Student: The target is a bacterial GIY-YIG domain-containing protein: MLMAFYVYIMANRRNGTLYIGSTDDLARRVFEHQSQVRGFTAKYGCTMLVWFERHETRESALIRERRLKEWLRSWKLMLIEESNPDWRDLGSDFLG

The starting antibody Fv, numbered sequentially along each chain, is: VH: EVQLVESGGGLVQPGGSLRLSCAASGFTFDDYPDVWVRQAPGKGLEWVAFIFGSRGSTYYADTMKGRFTISRDNSKNTLYLQMNSLRAEDTAVYYCTRTDLLTIPKTVWGQGTLVTVSS VL: DIQMTQSPSSLSASVGDRVTITCSASSSVEAVYWYQQKPGKSPKPWIYRTSNLESGVPSRFSGSGSGTDFTLTISSLQPEDFATYYCQHVQYYPLTFGQGTKVEIK

The two are predicted to dock like this:
Amino acid sequence: MLMAFYVYIMANRRNGTLYIGSTDDLARRVFEHQSQVRGFTAKYGCTMLVWFERHETRESALIRERRLKEWLRSWKLMLIEESNPDWRDLGSDFLG
Amino acid sequence: EVQLVESGGGLVQPGGSLRLSCAASGFTFDDYPDVWVRQAPGKGLEWVAFIFGSRGSTYYADTMKGRFTISRDNSKNTLYLQMNSLRAEDTAVYYCTRTDLLTIPKTVWGQGTLVTVSS
Amino acid sequence: DIQMTQSPSSLSASVGDRVTITCSASSSVEAVYWYQQKPGKSPKPWIYRTSNLESGVPSRFSGSGSGTDFTLTISSLQPEDFATYYCQHVQYYPLTFGQGTKVEIK
């Protein structure tokens, strides 16, 4: 399989603080967010993976990430709830 | 640049059906809301429906619920509004809107298509 | 549902006047969008995300506000500004519009 890239959203709780990022290794990046003692996700406790999206190229993921960061919060919430209405931590499904 | 062209409007009798199309031209589909808005002659703008996200979740104004169905065909980059059980008060210009994929978040509007419901 | 109320419903003003249109939401919204519509024409996006002018919109237009109260201002009204202006929220469905404000040249 060719390399895959991901755009993702971390949260601290339902309707909580959101962190948007992109990566070529989603599992590692989620683990890093959960393990960090410094930085944004550590400061706000954004340890749940609540949404992600696969991209075929790094460029596509970066463009999507930039656009999502500019969205109004209400649209980010609707995006999460469309696929994950219960705000489950998708990291456990992805790993397990 | 995203361009939107509505079509499918026309004259229809009460109780009839009509399907509106909104053809988008531009680059790749994303999951911003695609929206139908209408304007009755001499009246203000009224939201009708939108479809959102990769799963295509649909939302409707209460007065259209059960009579109208919004849908999207991503392979044709086209938004649809199926209108059933049409009433005289559905007479309006119908517009589609969506966010420009290149400049976020901006709204792009079509030119509109007229639906006239009369006997 | 969030209701959007515009004030005034109509106004008459002279060329060169400062015109202010208000848009009040029934509950807090993150931003509003403004549209200009001339008689017999389709609405045009005019101001997005409360304060950002669409391409081609003259600098005499401005938008401001937060929470429940938003304004569109024309600093020096010109004859081509005769139109109806609508505000809209996109906070949550239904994505309601204000009822419109008709601006007429006196």

Tutor: All structures and binding outcomes here are computational predictions, not experimental measurements.

Student: With H: and L: marking the binder's heavy and light chains, and target residues unprefixed, what does H:p.Asp31Phe do?

Tutor: It ranks about the same, so the start remains the working design. This CDR-H1 position trades a salt bridge to Arg64 for a glancing contact with Arg67, suggesting that the bridge is dispensable.

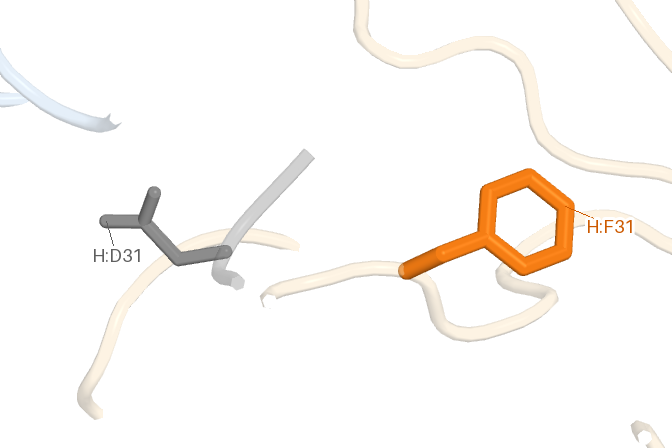
H:p.Asp31Phe, with the old binder overlaid on the new pose and no target residue near enough to draw; close-ups show old side chains gray, new ones orange and target residues blue. Here and below, any dashes link polar atoms that lie close in one sampled model; some don't hold up in repeat predictions, and the text doesn't count them.

Student: What about H:p.Phe50Thr with H:p.Ile104Leu?

Tutor: That is a large predicted loss, and the model cannot place the binder reliably. H:Phe50 in CDR-H2 lies against Met78, while H:Ile104 in CDR-H3 only grazes Glu70. Threonine may cover the greasy methionine poorly, but neither mutation is isolated.

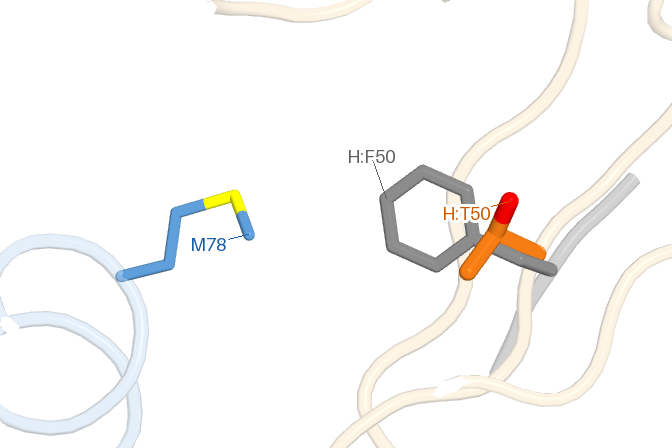
H:p.Phe50Thr beside target Met78.

Student: And H:p.Asp34Leu, H:p.Leu102Ile and L:p.Val90Tyr?

Tutor: They rank worse. Originally, H:Asp34 has no stable target contact, H:Leu102 brushes Arg67, and the backbone of L:Val90 in CDR-L3 hydrogen-bonds to Trp75. The new pose is too uncertain to explain the drop.

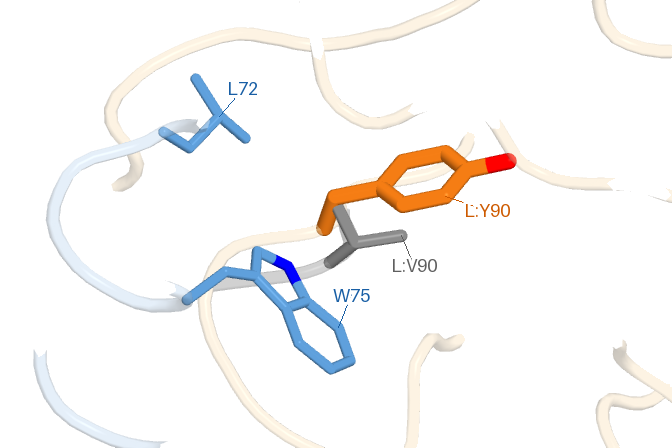
L:p.Val90Tyr with target Leu72 and Trp75.

Student: How do H:p.Phe52Pro, H:p.Ile104Leu and L:p.Val90Ala fare?

Tutor: By the model, this variant is far less likely to bind, and its placement is unreliable. H:Phe52 in CDR-H2 normally covers Trp71, Met78 and Leu79. Proline removes that ring and constrains the backbone, a plausible cause, though the other mutations may contribute.

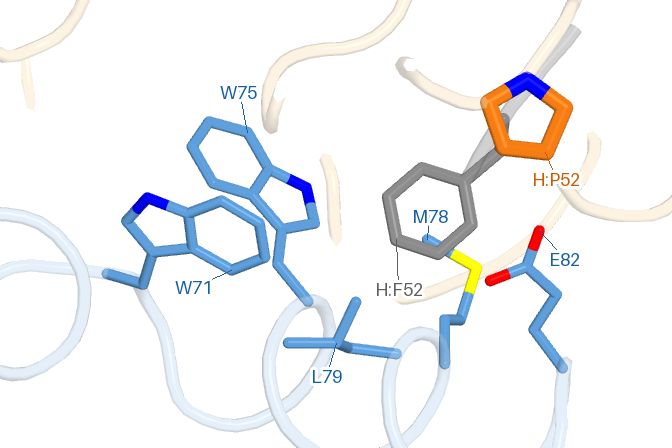
H:p.Phe52Pro overlaid on the earlier pose, with target Trp71, Trp75, Met78, Leu79 and Glu82.

Student: Suppose the step is H:p.Phe50Leu, H:p.Phe52Tyr and H:p.Ile104Leu?

Tutor: It ranks worse, again without a trustworthy pose. Leucine drops the ring beside Met78, and tyrosine brings a hydroxyl to a nonpolar patch. Even conservative changes may fit poorly here, although the shared H:Leu104 clouds that inference.

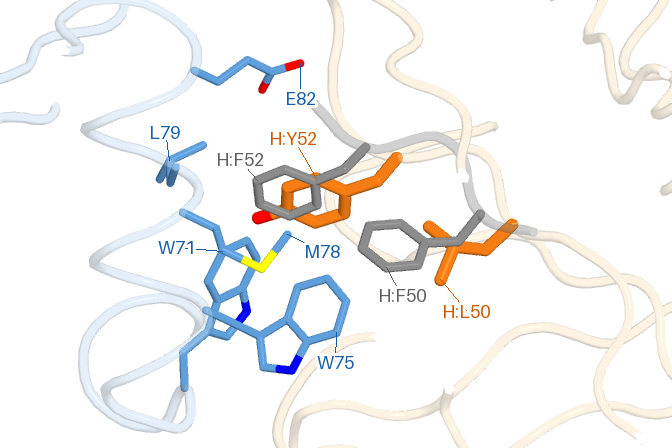
H:p.Phe50Leu and H:p.Phe52Tyr with target Trp71, Trp75, Met78, Leu79 and Glu82.

Student: What about H:p.Phe52Glu alone?

Tutor: The predicted loss is large, and this time attributable to one position. No dependable pose emerges, but a carboxylate probably makes a poor replacement for a ring among Trp71, Met78 and Leu79. The start is still the working design.

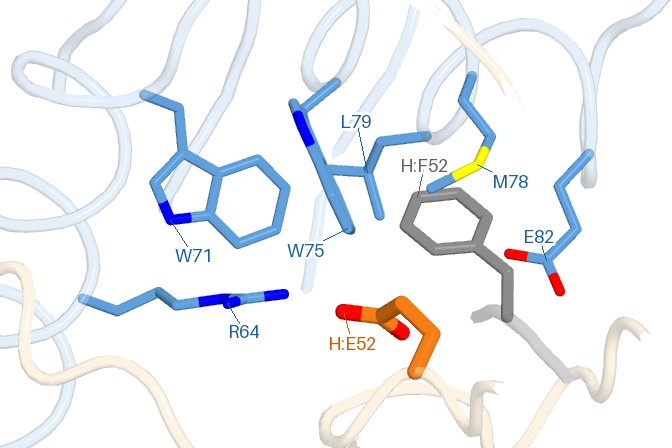
H:p.Phe52Glu with target residues including Trp71, Met78 and Leu79.

Student: What happens with L:p.Gln91Gly?

Tutor: It ranks better and becomes the working design. Glutamine's backbone hydrogen bond to Ser74 gives way to light contacts with Leu72, Ser74, Trp75 and Met78. L:Val90 loses its bond to Trp75, but H:Tyr32 and H:Asp100 now rest against that tryptophan. Removing the side chain may let the loops settle around it.

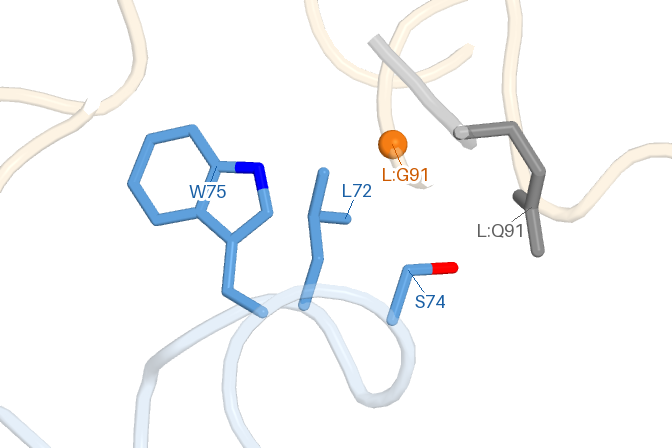
L:p.Gln91Gly with target Leu72, Ser74 and Trp75.

Student: And H:p.Leu102Asp with L:p.Val90Tyr?

Tutor: The pair gives a predicted loss and is dropped. H:Asp102 turns a packing contact with Arg67 into a salt bridge, and L:Tyr90 reaches Trp75. However, H:Tyr32 and H:Asp100 leave Trp75, and H:Leu101 replaces H:Asp31 against Trp71. The lost packing may outweigh the additions.

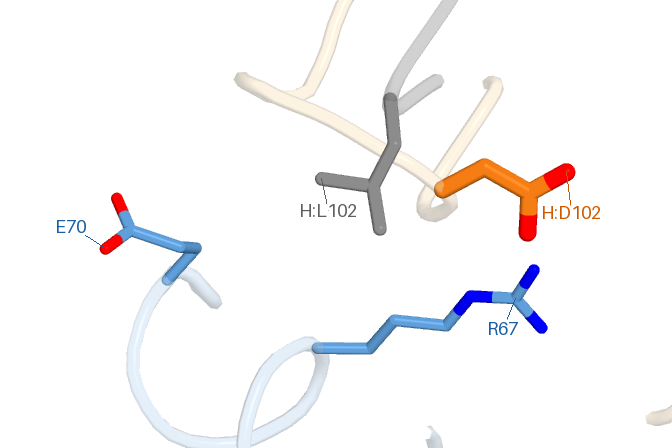
H:p.Leu102Asp with target Arg67 and Glu70.

Student: How about H:p.Arg55Leu, H:p.Asp100Glu and L:p.Tyr93Arg?

Tutor: Together they bring a predicted gain, and all carry forward. H:Leu55 keeps arginine's backbone bond to Glu82 and its packing against Glu82 and Ser83, so those contacts apparently need no positive charge. H:Glu100 stays on Trp75, L:Arg93 newly skims Met78, and H:Ser57 adds packing and a backbone bond to Glu82. The credit cannot be divided.

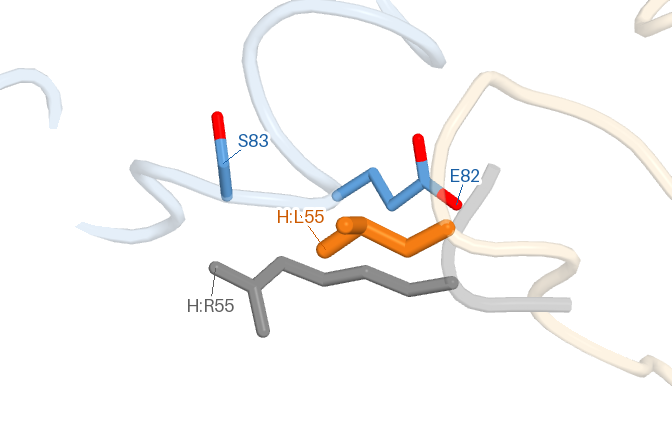
H:p.Arg55Leu with target Glu82 and Ser83.

Student: What of H:p.Leu102Asp, L:p.Thr50Asp and L:p.Val90Tyr?

Tutor: This version is less likely to bind, by the model, so the working design stays. The Arg67 salt bridge reappears, and position L:50 remains out of steady contact. Trp75 gains packing from L:Tyr90, H:Phe50 and H:Leu101 but loses H:Tyr32, H:Thr99 and H:Glu100, perhaps an unfavorable exchange.

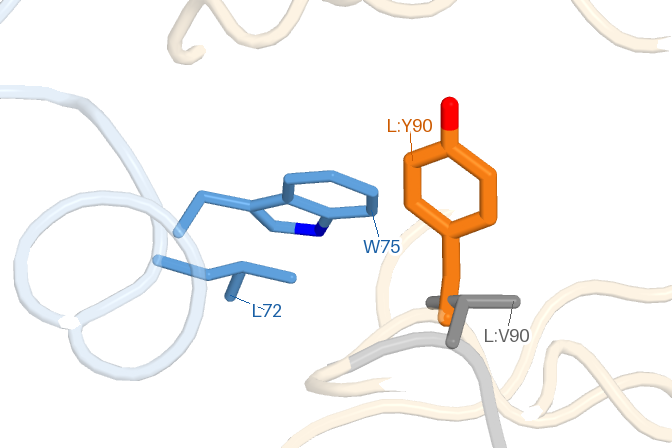
L:p.Val90Tyr with target Leu72 and Trp75.

Student: And L:p.Tyr92His with L:p.Pro94Thr?

Tutor: They rank better, and both join the working design. Histidine keeps tyrosine's hydrogen bond to Glu81, shifts from Met78 to Leu77 and adds a backbone bond to Ser74. Position L:94 stays clear of the target but may reshape CDR-L3. L:Arg93 now pairs with Glu81 and L:Val90 leans on Trp75, possibly offsetting the lost links from H:Asp30 to Arg67 and H:Ser54 to Glu82.

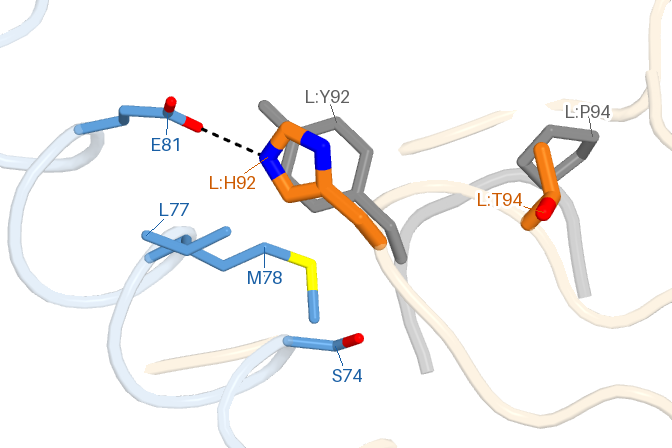
L:p.Tyr92His and L:p.Pro94Thr with target Ser74, Leu77, Met78 and Glu81.

Student: What comes of H:p.Leu55Ala, L:p.Glu30Asp and L:p.Arg49Ser?

Tutor: A large predicted loss rules them out. In CDR-L1, L:Glu30 hydrogen-bonds to Arg73 and Ser74, whereas aspartate merely rests against Arg73. In CDR-L2, serine lacks arginine's bond to the Glu70 backbone. Shorter side chains probably cannot reach these partners. Positions H:55 and H:56 also lose their backbone bonds to Glu82.

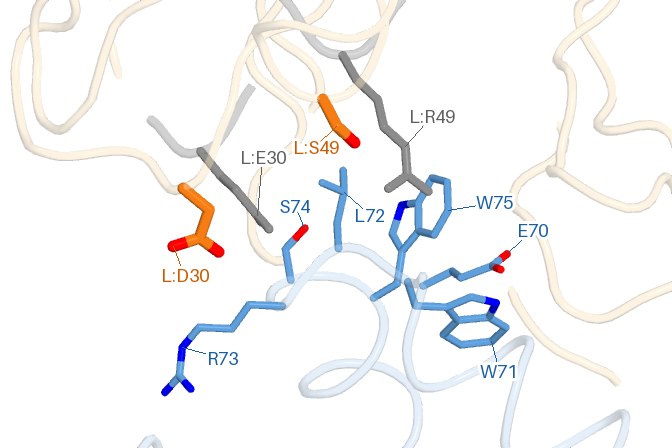
L:p.Glu30Asp and L:p.Arg49Ser with target residues Glu70 through Trp75.

Student: What about H:p.Phe50Met, H:p.Phe52Leu and H:p.Leu55Thr?

Tutor: These rank far worse and are discarded. H:Met50 still meets Met78, but H:Leu52 retains only Trp71 and Met78, giving up Trp75 and Leu79. The backbone bonds from H:55 and H:56 to Glu82 disappear too. Hydrophobicity alone seems insufficient, and phenylalanine's broad, flat shape may matter.

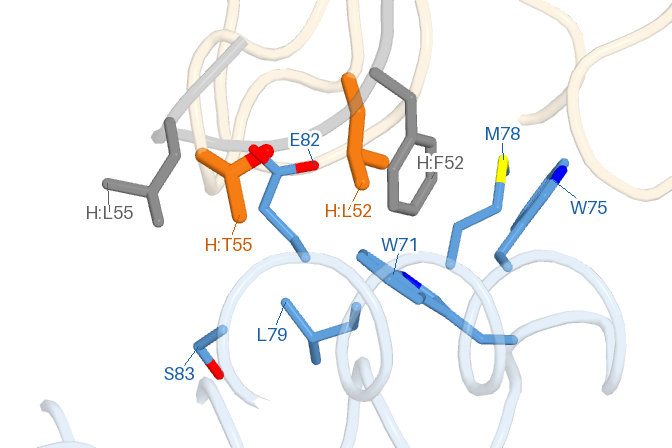
H:p.Phe52Leu and H:p.Leu55Thr with target residues including Trp75, Leu79 and Glu82.

Student: And H:p.Pro33Leu, H:p.Leu102Asp and L:p.Val90Tyr?

Tutor: The model finds this more likely to bind, making it the working design. H:Leu33 keeps proline's contact with Trp75, H:Asp102 pairs with Arg67, and L:Tyr90 spans Leu72 and Trp75 while its backbone bonds to Ser74. H:Phe29, H:Leu101 and H:Thr103 gain contacts with Arg67, Trp71 and Glu70 respectively, as H:Asp31 and H:Tyr32 shed tryptophan contacts. H:Asp102 and L:Tyr90 feature in earlier losses, so their value seems to depend on context, perhaps H:Leu33 or the altered CDR-L3.

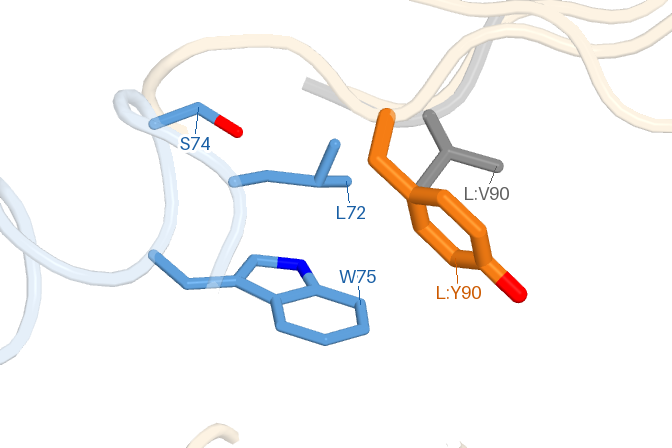
L:p.Val90Tyr with target Leu72, Ser74 and Trp75.

Student: How do H:p.Ile104Pro and L:p.Thr50Asp compare?

Tutor: The ranking is essentially unchanged, and neither is kept. Neither position holds a steady target contact before or after, which may explain the tolerance. L:Glu30 regains hydrogen bonds to Ser74 and H:Asp31 returns to Trp71, without evident benefit.

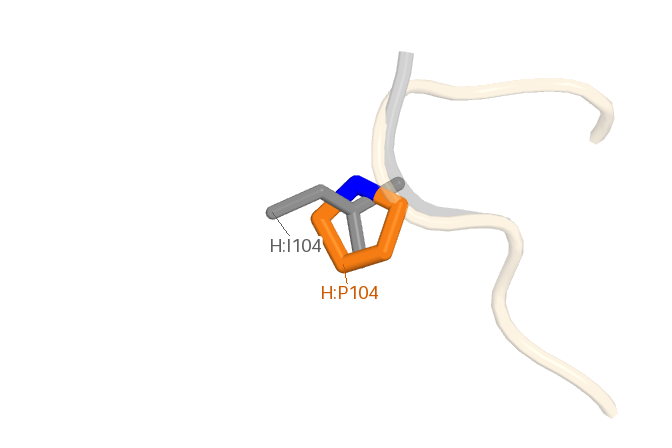
H:p.Ile104Pro, with no target residue near enough to draw.

Student: What about H:p.Leu55Asn with H:p.Leu101Gly?

Tutor: They produce a large predicted loss and are set aside. Asparagine adds a backbone bond to Glu82. Glycine preserves the backbone bond to Trp71 but removes leucine's packing against Trp71 and Trp75, and L:Arg93 leaves Met78. Uncovering the tryptophans is the likelier cause, though it is not isolated.

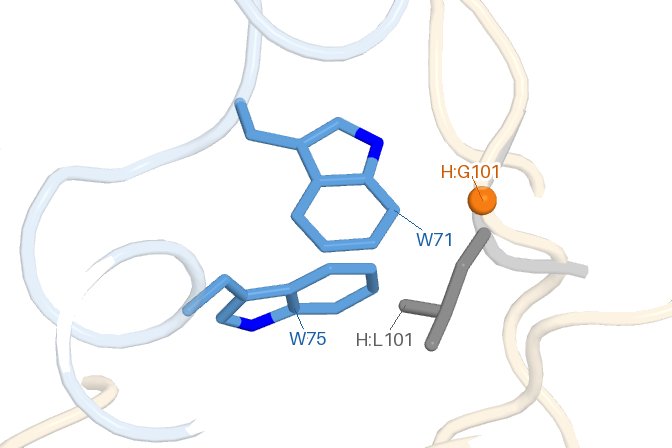
H:p.Leu101Gly with target Trp71 and Trp75.

Student: Which design is best overall?

Tutor: The working design from the H:p.Pro33Leu step, which ranks far better than the start and has a confidently predicted interface: VH: EVQLVESGGGLVQPGGSLRLSCAASGFTFDDYLDVWVRQAPGKGLEWVAFIFGSLGSTYYADTMKGRFTISRDNSKNTLYLQMNSLRAEDTAVYYCTRTELDTIPKTVWGQGTLVTVSS VL: DIQMTQSPSSLSASVGDRVTITCSASSSVEAVYWYQQKPGKSPKPWIYRTSNLESGVPSRFSGSGSGTDFTLTISSLQPEDFATYYCQHYGHRTLTFGQGTKVEIK

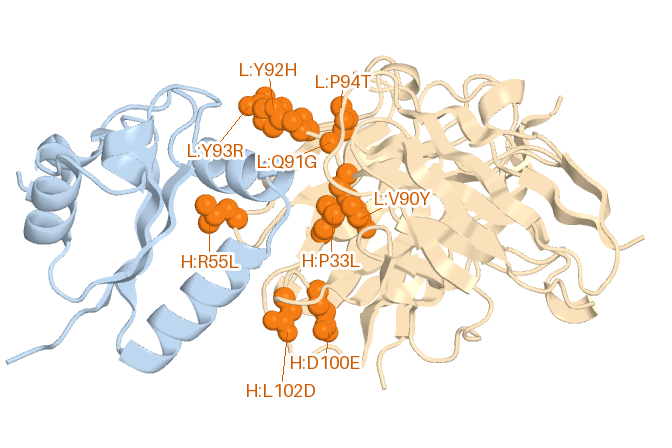
The final complex, with the target pale blue, the binder pale orange and side chains differing from the start as orange spheres.

Student: What does this target want from a binder?

Tutor: The predictions favor nonpolar cover over Trp71, Leu72, Trp75, Met78 and Leu79. That means phenylalanine at H:52, the best-supported choice, and at H:50, with H:Leu101, H:Leu33 and, in this context, L:Tyr90 around Trp75. Glycine at L:91 is the only mutation shown to give a predicted gain by itself.

Around that core, they favor complementary polar groups: H:Asp102 for Arg67, L:Arg49 for Glu70, L:Glu30 for the Arg73 backbone, and L:His92 and L:Arg93 for Glu81, with H:Leu55 and H:Ser57 against Glu82. These preferences are less certain, since they rest on combined mutations or contacts alone.

The predictions argue against putting acid at H:52, replacing either phenylalanine, stripping H:Leu101 or shortening L:Glu30 and L:Arg49. They also warn against counting on an added salt bridge when the surrounding packing shifts.